Editing a Nanobody Against the RelE Toxin

The target was RelE from Methanosarcina, the toxin of a toxin–antitoxin addiction module. Its binding site spanned a strand near the N-terminus and the neighbouring helices. All structures and binding outcomes described here were computed, and none was measured.

Target sequence: MTDAYDLIFSDAFISSVKRIQKKDKKLYDSIKHKASEIVNNPYRYKNLRYDMSGLSRVHIGHFVLSFSIDEDTKTVTFEDFEHHDNAY

Starting nanobody: QVQLVESGGGLVQAGGSLRLSCAASGFTYPIIQMAWYRQAPGKEREWVAAIRTSDGSTRYADSVKGRFTISRDNAKNTVYLQMNSLKPEDTAVYYCNVIGQSPGGEVDFYWGQGTQVTVSA

Here is the predicted structure of the unmutated complex.
Amino acid sequence: MTDAYDLIFSDAFISSVKRIQKKDKKLYDSIKHKASEIVNNPYRYKNLRYDMSGLSRVHIGHFVLSFSIDEDTKTVTFEDFEHHDNAY
Amino acid sequence: QVQLVESGGGLVQAGGSLRLSCAASGFTYPIIQMAWYRQAPGKEREWVAAIRTSDGSTRYADSVKGRFTISRDNAKNTVYLQMNSLKPEDTAVYYCNVIGQSPGGEVDFYWGQGTQVTVSA
Repeated sequence: MTDAYDLIFSDAFISSVKRIQKKDKKLYDSIKHKASEIVNNPYRYKNLRYDMSGLSRVHIGHFVLSFSIDEDTKTVTFEDFEHHDNAY
Repeated sequence: QVQLVESGGGLVQAGGSLRLSCAASGFTYPIIQMAWYRQAPGKEREWVAAIRTSDGSTRYADSVKGRFTISRDNAKNTVYLQMNSLKPEDTAVYYCNVIGQSPGGEVDFYWGQGTQVTVSA
């Protein structure tokens, strides 16, 4: 019995996803699917030793979704969605 | 078809109150979260408050705790934001956000058009 997390969006995520929704339906559907997985189990992708910045990252095609977890409030914040090449 | 209709915005003097409403219609599956965001001129959109539909639990941004109350009418899929002790820095367009979960388990995100709140000194 596991409660789902609340989901909060940054302005950067909102802007990126609006553009994608208009231009790439398949990628948009993949973002929604990944969001469903994260809401139900945000630690599925997080490795405390893997990401020292406090952000978790997951790949969706050639893009990276960055998110943070606030365990005190049971809240996941989607911080950014950007192309893999821009993550360097 | 899913529709979100926001209302209740307006002009109010500092110290005053407003109540925002967002009526969600056209859903054929459960809403799992309702929330309010705001965007002040020249600033990024920021989260304000959220309510989880499964247990009615609420969350608030620090800047509004103690002044704003989010609530929900489960029978009508309507979320409210009671805004008390308003300050000029609360001036923004307020957006309703709704998260639904389809029978296939997929999460979807819906946004309202926004309602203007202006707080004069």

Residues are numbered sequentially along each chain, without an antibody scheme. At the start, the binder's CDR1, CDR2 and framework lay along the target strand from Asp6 to Phe9, while CDR3 reached the helix bearing target Lys32, Ala35 and Ser36. Each trial edited the best binder so far, the incumbent, and was compared with it. Edited residues always belong to the binder, and the residues they touch to the target.

1. Proline 30 to serine in CDR1 was paired with valine 107 to leucine in CDR3. Pro30 had no stable contact, while Val107 rested on target Ser36. The mutant's predicted binding was enhanced, and it became the incumbent. Ser30 stayed uninvolved, but Leu107 reached Ala35 as well as Ser36. The longer side chain probably covered the helix better, although the edits were not separated.

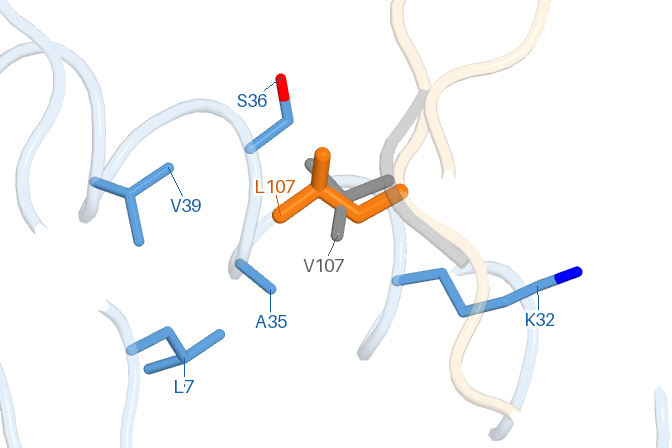
Valine 107 to leucine near target Ala35, Ser36 and Val39, with the old side chain gray, the new one orange and target residues blue. These views use one predicted model apiece and draw its polar contacts as dashes; only those that persist from model to model count as bonds in the text.

2. The edit was phenylalanine 109 to tryptophan in CDR3, where the old ring lay against target Phe9 and Ala35. It made the binder a better predicted partner and was carried forward. Trp109 added Phe13 and Lys32, its larger ring apparently filling more of the hydrophobic space between strand and helices. Binder Gln101 and the Gly105 backbone also gained hydrogen bonds to target Asn40.

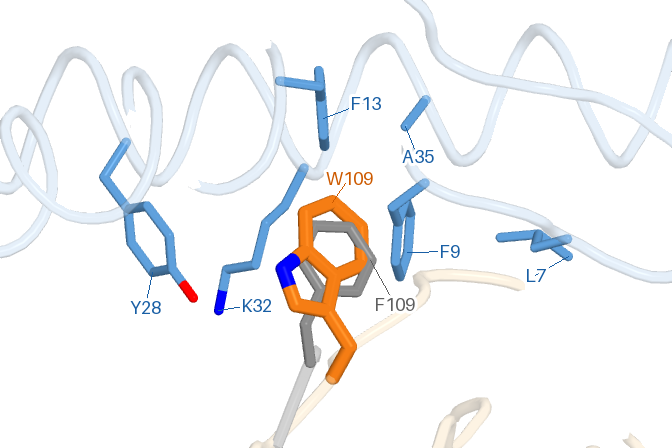
Phenylalanine 109 to tryptophan among target Phe9, Phe13, Lys32 and Ala35.

3. This trial combined arginine 52 to tyrosine and arginine 59 to lysine in CDR2 with glycine 105 to alanine in CDR3. Both arginines formed salt bridges with target Asp6 and backbone hydrogen bonds, Arg52 to Ala4 and Arg59 to Thr73; Gly105 bonded to Asn40. Predicted binding moved downward. Lys59 preserved its predecessor's interactions, but Tyr52 merely leaned on Asp6, and the Asn40 bonds disappeared. Either loss could have contributed.

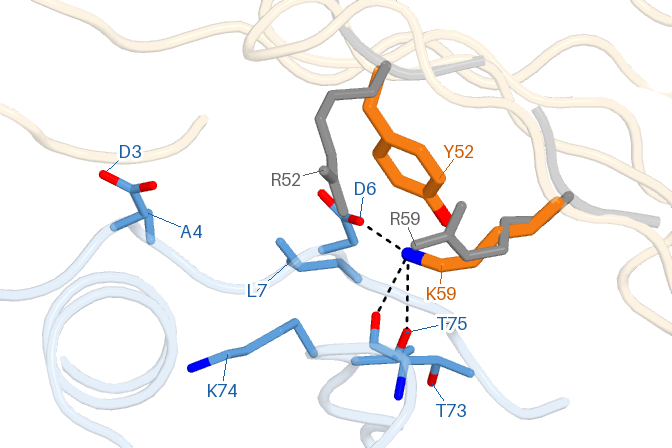
Arginine 52 to tyrosine and arginine 59 to lysine near target Ala4, Asp6 and Thr73.

4. The edits were arginine 52 to lysine, glycine 105 to proline and tryptophan 109 to leucine. The old residues engaged target Ala4 and Asp6, Asn40, and the hollow around Phe9, respectively. In silico, affinity fell sharply. Lys52 kept the arginine's contacts, Pro105 shifted to His33, and Leu109 touched only Phe9. An underfilled hollow was a likely cause, perhaps compounded by proline reshaping the loop.

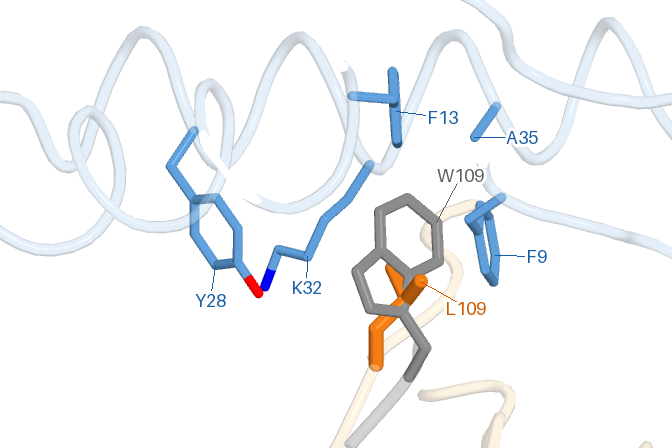
Tryptophan 109 to leucine among target Phe9, Phe13, Lys32 and Ala35.

5. Arginine 52 to glycine accompanied asparagine 97 to glutamine in CDR3. Arg52 held target Ala4 and Asp6, whereas Asn97 only grazed Phe9. Introducing the pair gave a decline in predicted binding. Gly52 made no lasting contact, Gln97 remained marginal, and binder Ile99 and Trp111 slipped off Phe9. Both the missing salt bridge and the looser packing may have mattered.

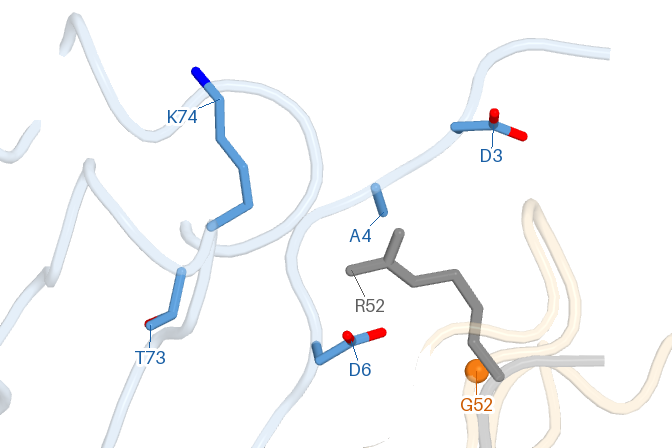
Arginine 52 to glycine near target Ala4 and Asp6.

6. Glutamate 106 to aspartate in CDR3 was combined with tryptophan 109 to phenylalanine. Glu106 hydrogen-bonded to target His33, and Trp109 filled the hollow. Together the edits were predicted to be about neutral, and the incumbent stayed. Phe109 lost Phe13 and Lys32, but Asp106 touched Lys32 while retaining His33, and the binder's Leu107 backbone gained a bond to Lys32. This rearrangement may have offset the smaller ring.

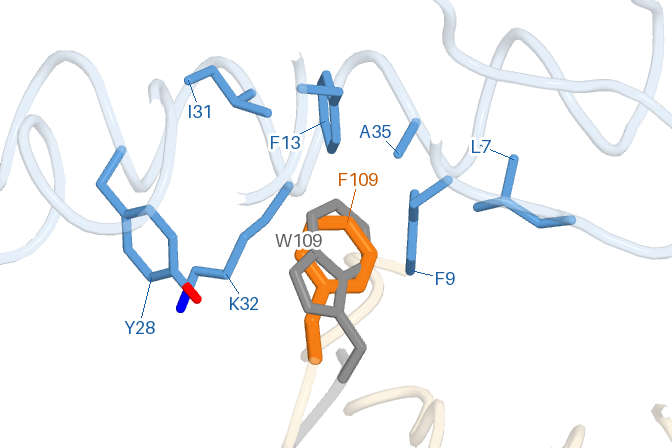
Tryptophan 109 to phenylalanine near target Phe9, Phe13, Lys32 and Ala35.

7. The edits were arginine 52 to tryptophan and aspartate 108 to glutamine in CDR3. The old residues formed salt bridges with target Asp6 and Lys32, respectively. The mutant's modelled binding was diminished. Trp52 rested against Asp6, and Gln108 hydrogen-bonded to Lys32. Neither charge pair survived, so their separate costs could not be assigned.

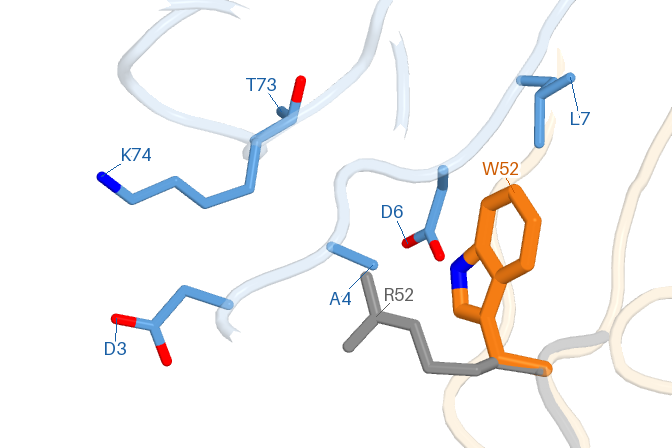
Arginine 52 to tryptophan near target Ala4 and Asp6.

8. Three CDR3 edits came together: glutamine 101 to arginine, leucine 107 to isoleucine and tryptophan 109 to phenylalanine. Gln101 bonded to target Asn40, Leu107 now lay across Ser36 and Val39, and Trp109 occupied the hollow. The binder was predicted to bind far worse. Arg101 still bonded to Asn40, but Ile107 traded Val39 for Ala35, and Phe109 lost Phe13 and Ala35. Reduced hydrophobic coverage plausibly explained part of the drop.

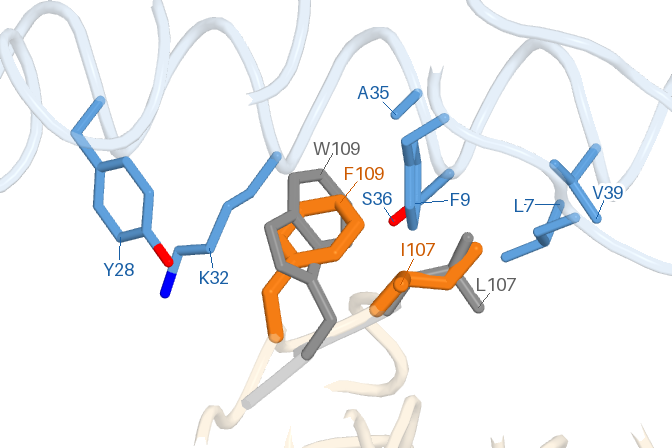
Leucine 107 to isoleucine and tryptophan 109 to phenylalanine near target Phe9, Ala35, Ser36 and Val39.

9. Arginine 52 to leucine was tried alone, replacing the side chain that bonded to target Asp6 and the Ala4 backbone. The predicted direction of binding was downward. Leu52 touched Asp6 but could supply neither a charge nor a side-chain hydrogen bond. This isolated edit suggested that nonpolar contact was a poor substitute beside the acidic residue.

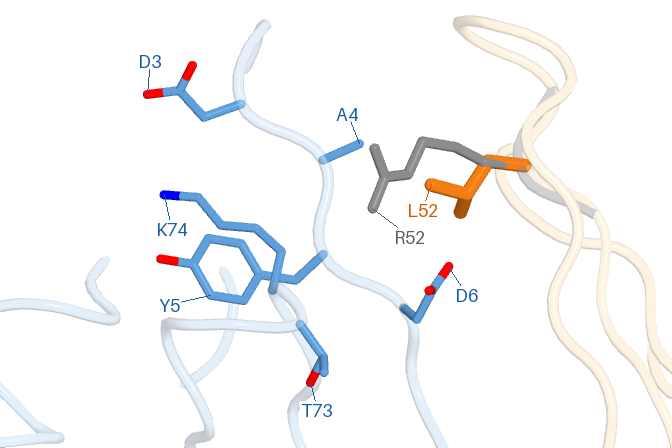
Arginine 52 to leucine near target Ala4 and Asp6.

10. This trial joined glutamate 106 to aspartate, leucine 107 to valine and tryptophan 109 to phenylalanine. The originals touched target His33, Ser36 and Val39, and the hollow, respectively. In silico, the combination lowered affinity. Asp106 retained His33, but Val107 missed Val39, Phe109 kept only Phe9 and Ala35, and the Asn40 bonds were lost. Only valine distinguished this variant from that of trial 6, which pointed to a cost for shortening residue 107.

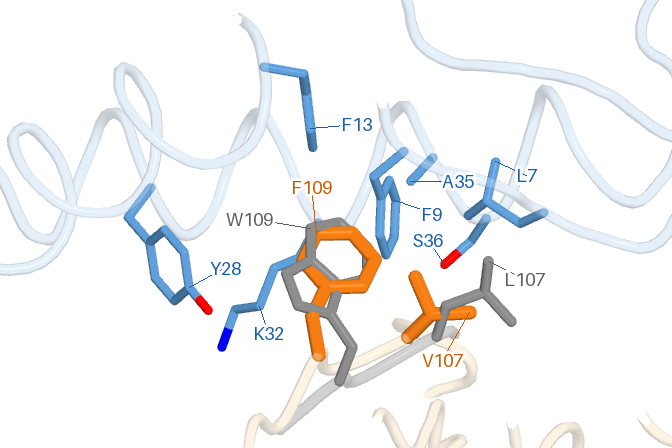
Leucine 107 to valine and tryptophan 109 to phenylalanine near target Phe9, Phe13, Ala35 and Ser36.

11. Arginine 52 to tyrosine was paired with leucine 107 to alanine. Arg52 held target Ala4 and Asp6, while Leu107 covered Ser36 and Val39. Introducing both produced a large decline in predicted binding. Tyr52 made no salt bridge, and Ala107 kept its backbone bond to Ser36 but fell short of Val39. Both ends of the interface were probably weakened at once.

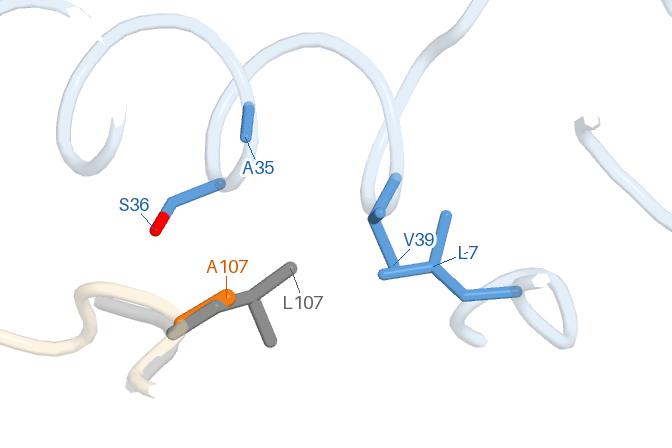
Leucine 107 to alanine near target Ser36 and Val39.

12. The edits were asparagine 97 to threonine, glutamate 106 to aspartate and aspartate 108 to glutamate. The old residues brushed target Phe9, bonded to His33 and paired with Lys32, respectively. The set was predicted to be detrimental. Thr97 lost contact, while both acids kept their partners. Elsewhere, binder Leu107 left Val39 and the Asn40 bonds vanished, suggesting that even conservative edits could displace CDR3.

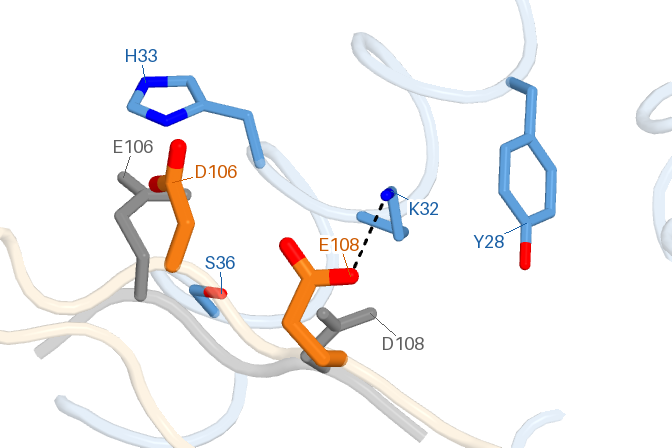
Glutamate 106 to aspartate and aspartate 108 to glutamate near target Lys32 and His33.

13. Arginine 52 to tryptophan and arginine 59 to tyrosine replaced both salt-bridge partners of target Asp6. The mutant's predicted binding was greatly diminished. The complex could not be modelled with confidence, so no new contacts could be assigned. Losing both positive charges, or accommodating two bulky rings, may have been responsible.

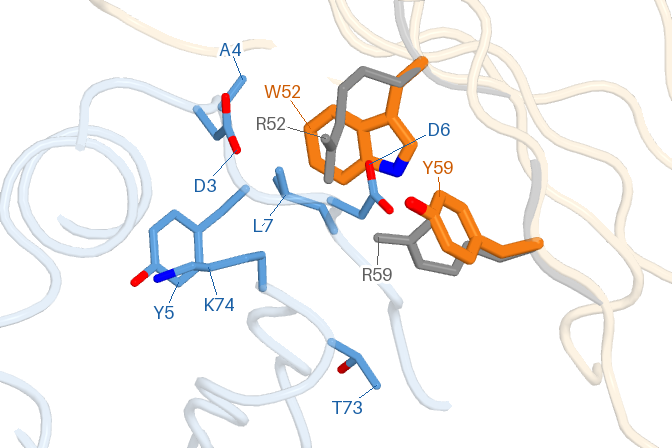
Arginine 52 to tryptophan and arginine 59 to tyrosine, overlaid on the incumbent's pose near target Ala4, Asp6 and Thr73.

14. Leucine 107 to proline accompanied aspartate 108 to serine. Leu107 covered target Val39 and bonded through its backbone to Ser36, while Asp108 paired with Lys32. The edits made the binder a worse predicted partner. Pro107 sat against Ala35 and Ser36 without the bond or Val39, Ser108 scarcely reached Lys32, and the Asn40 bonds were lost. Proline, rigid and lacking an amide hydrogen, probably suited this stretch poorly.

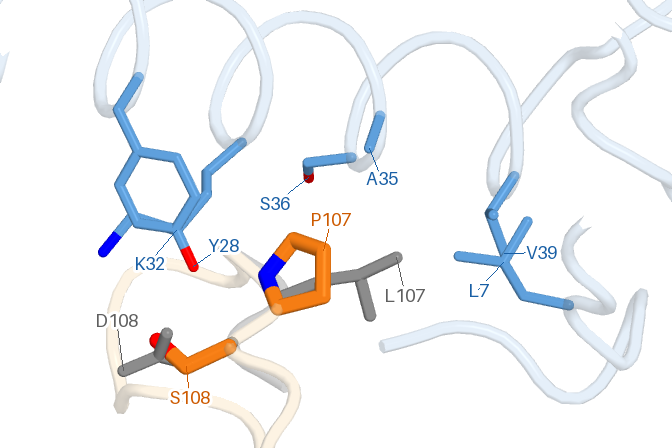
Leucine 107 to proline and aspartate 108 to serine near target Lys32, Ser36 and Val39.

15. Aspartate 108 to histidine was tried alone, at the salt bridge with target Lys32. Predicted binding moved in neither direction appreciably, and the incumbent was retained. His108 only brushed Lys32, and binder Glu106 lost its bond to His33. These interactions apparently contributed little, which made residue 108 a less likely cause of the declines in trials 7 and 14.

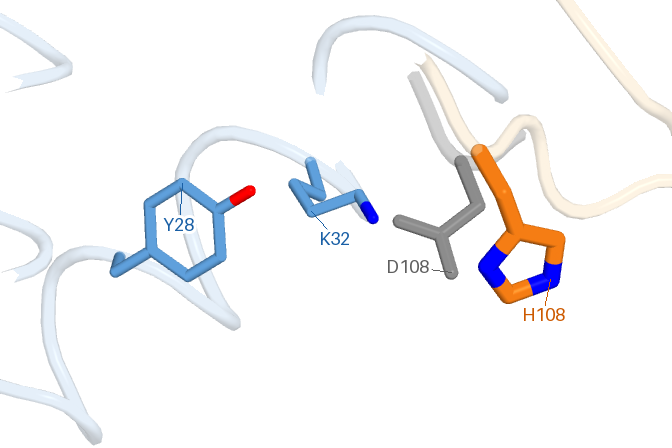
Aspartate 108 to histidine near target Tyr28 and Lys32.

16. This trial combined glutamine 33 to proline in CDR1, glutamate 106 to tyrosine and leucine 107 to tyrosine. Gln33 bonded to the backbone of target Leu7, Glu106 to His33, and Leu107 covered Ser36 and Val39. In silico, affinity dropped steeply. Tyr106 lay against Lys32 and His33, and Tyr107 added Leu7 and Ala35, but Pro33 hardly met Leu7. Bonds to target Asp11, Asn40 and Thr73 also disappeared, so proline or the added bulk may have unseated the binder.

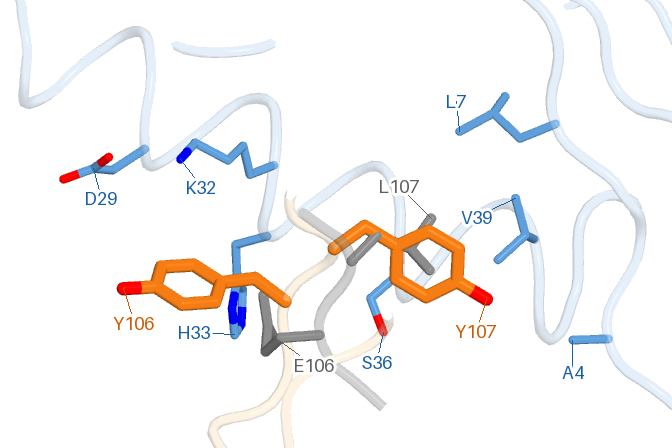
Glutamate 106 to tyrosine and leucine 107 to tyrosine near target Leu7, Lys32, His33 and Val39.

17. Leucine 107 to glutamine was the sole edit, at the contact with target Ser36 and Val39. Introducing it brought a decline in predicted binding. Gln107 kept the backbone bond to Ser36 and still reached Val39, though it no longer packed against Ser36. Reach alone was apparently insufficient, and a polar amide probably matched this surface less well than leucine.

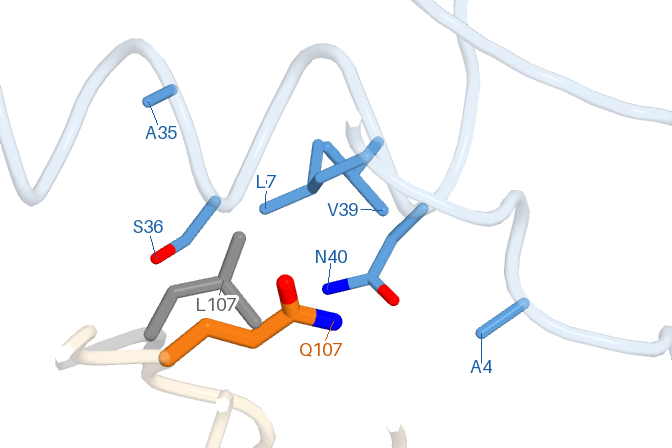
Leucine 107 to glutamine near target Ala35, Ser36 and Val39.

18. Leucine 107 to isoleucine was paired with tryptophan 109 to phenylalanine. The old residues covered target Ser36 and Val39 and the hollow, respectively. The pair was predicted to be detrimental. Ile107 missed Val39, and Phe109 touched only Phe9 and Lys32, again suggesting poorer coverage. The larger fall in trial 8 implied that Arg101 had carried an extra cost, which its contacts did not explain.

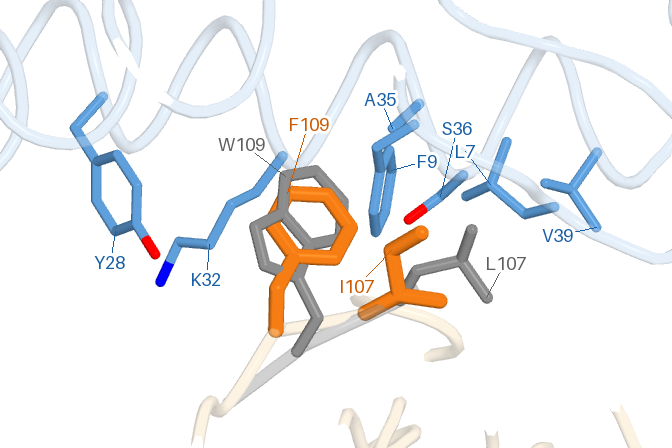
Leucine 107 to isoleucine and tryptophan 109 to phenylalanine beside target Phe9, Lys32, Ala35 and Val39.

19. The edits were glutamine 33 to leucine, arginine 59 to lysine and glycine 104 to alanine in CDR3. Gln33 bonded to the backbone of target Leu7, Arg59 held Asp6 and Thr73, and Gly104 had no stable contact. The mutant's predicted binding was enhanced, and it became the incumbent. Leu33 lay against Asp6 and Leu7, Lys59 kept the arginine's bonds while fitting closer to Thr73, and Ala104 stayed clear. Better packing along the strand was a plausible reason, but no edit was isolated.

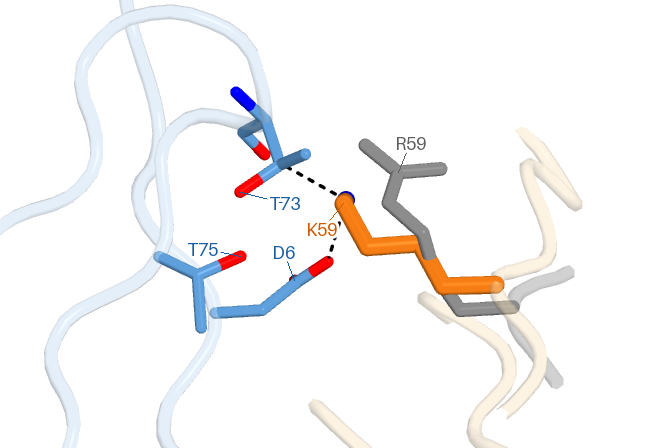
Arginine 59 to lysine near target Asp6, Thr73 and Thr75.

The best design was that of trial 19, carrying Ser30, Leu33, Lys59, Ala104, Leu107 and Trp109. It was predicted to bind far better than the start, with a confidently modelled interface.

Final nanobody: QVQLVESGGGLVQAGGSLRLSCAASGFTYSIILMAWYRQAPGKEREWVAAIRTSDGSTKYADSVKGRFTISRDNAKNTVYLQMNSLKPEDTAVYYCNVIGQSPAGELDWYWGQGTQVTVSA

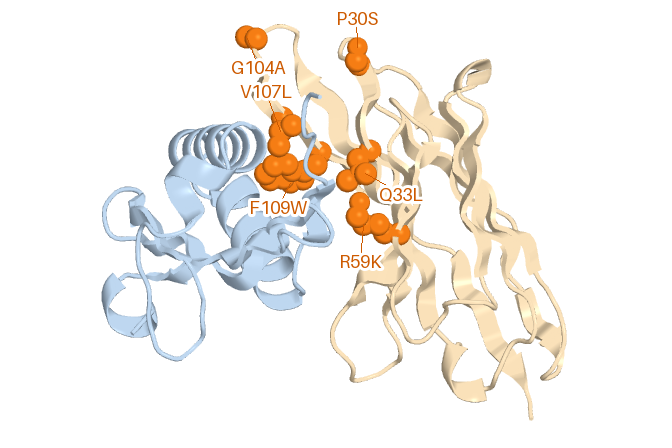
The whole final complex, with the target pale blue, the binder pale orange and side chains that differ from the start as orange spheres.

The predictions favored hydrophobic coverage on one side of the site and positive charge on the other. In CDR3, they preferred Trp109 among target Phe9, Phe13, Lys32 and Ala35, and Leu107 across Ser36 and Val39. Near target Asp6, they favored Arg52 with lysine or arginine at binder position 59, and accommodated Leu33 against target Leu7. Binder Tyr37, Trp47, Ile99 and Trp111 supplied further packing around target Ile8 and Phe9. The best design also kept its bonds from Gln101 and Gly105 to target Asn40, whereas the salt bridge from Asp108 appeared dispensable.

The predictions argued against uncharged residues at binder position 52 and against short, β-branched or polar residues at 107. Smaller side chains at 109 were also disfavored, although phenylalanine was tolerated in one variant alongside Asp106. New prolines at 33, 105 or 107 and tyrosines at 106 and 107 appeared only in poorer combinations, so they warranted caution without being individually to blame.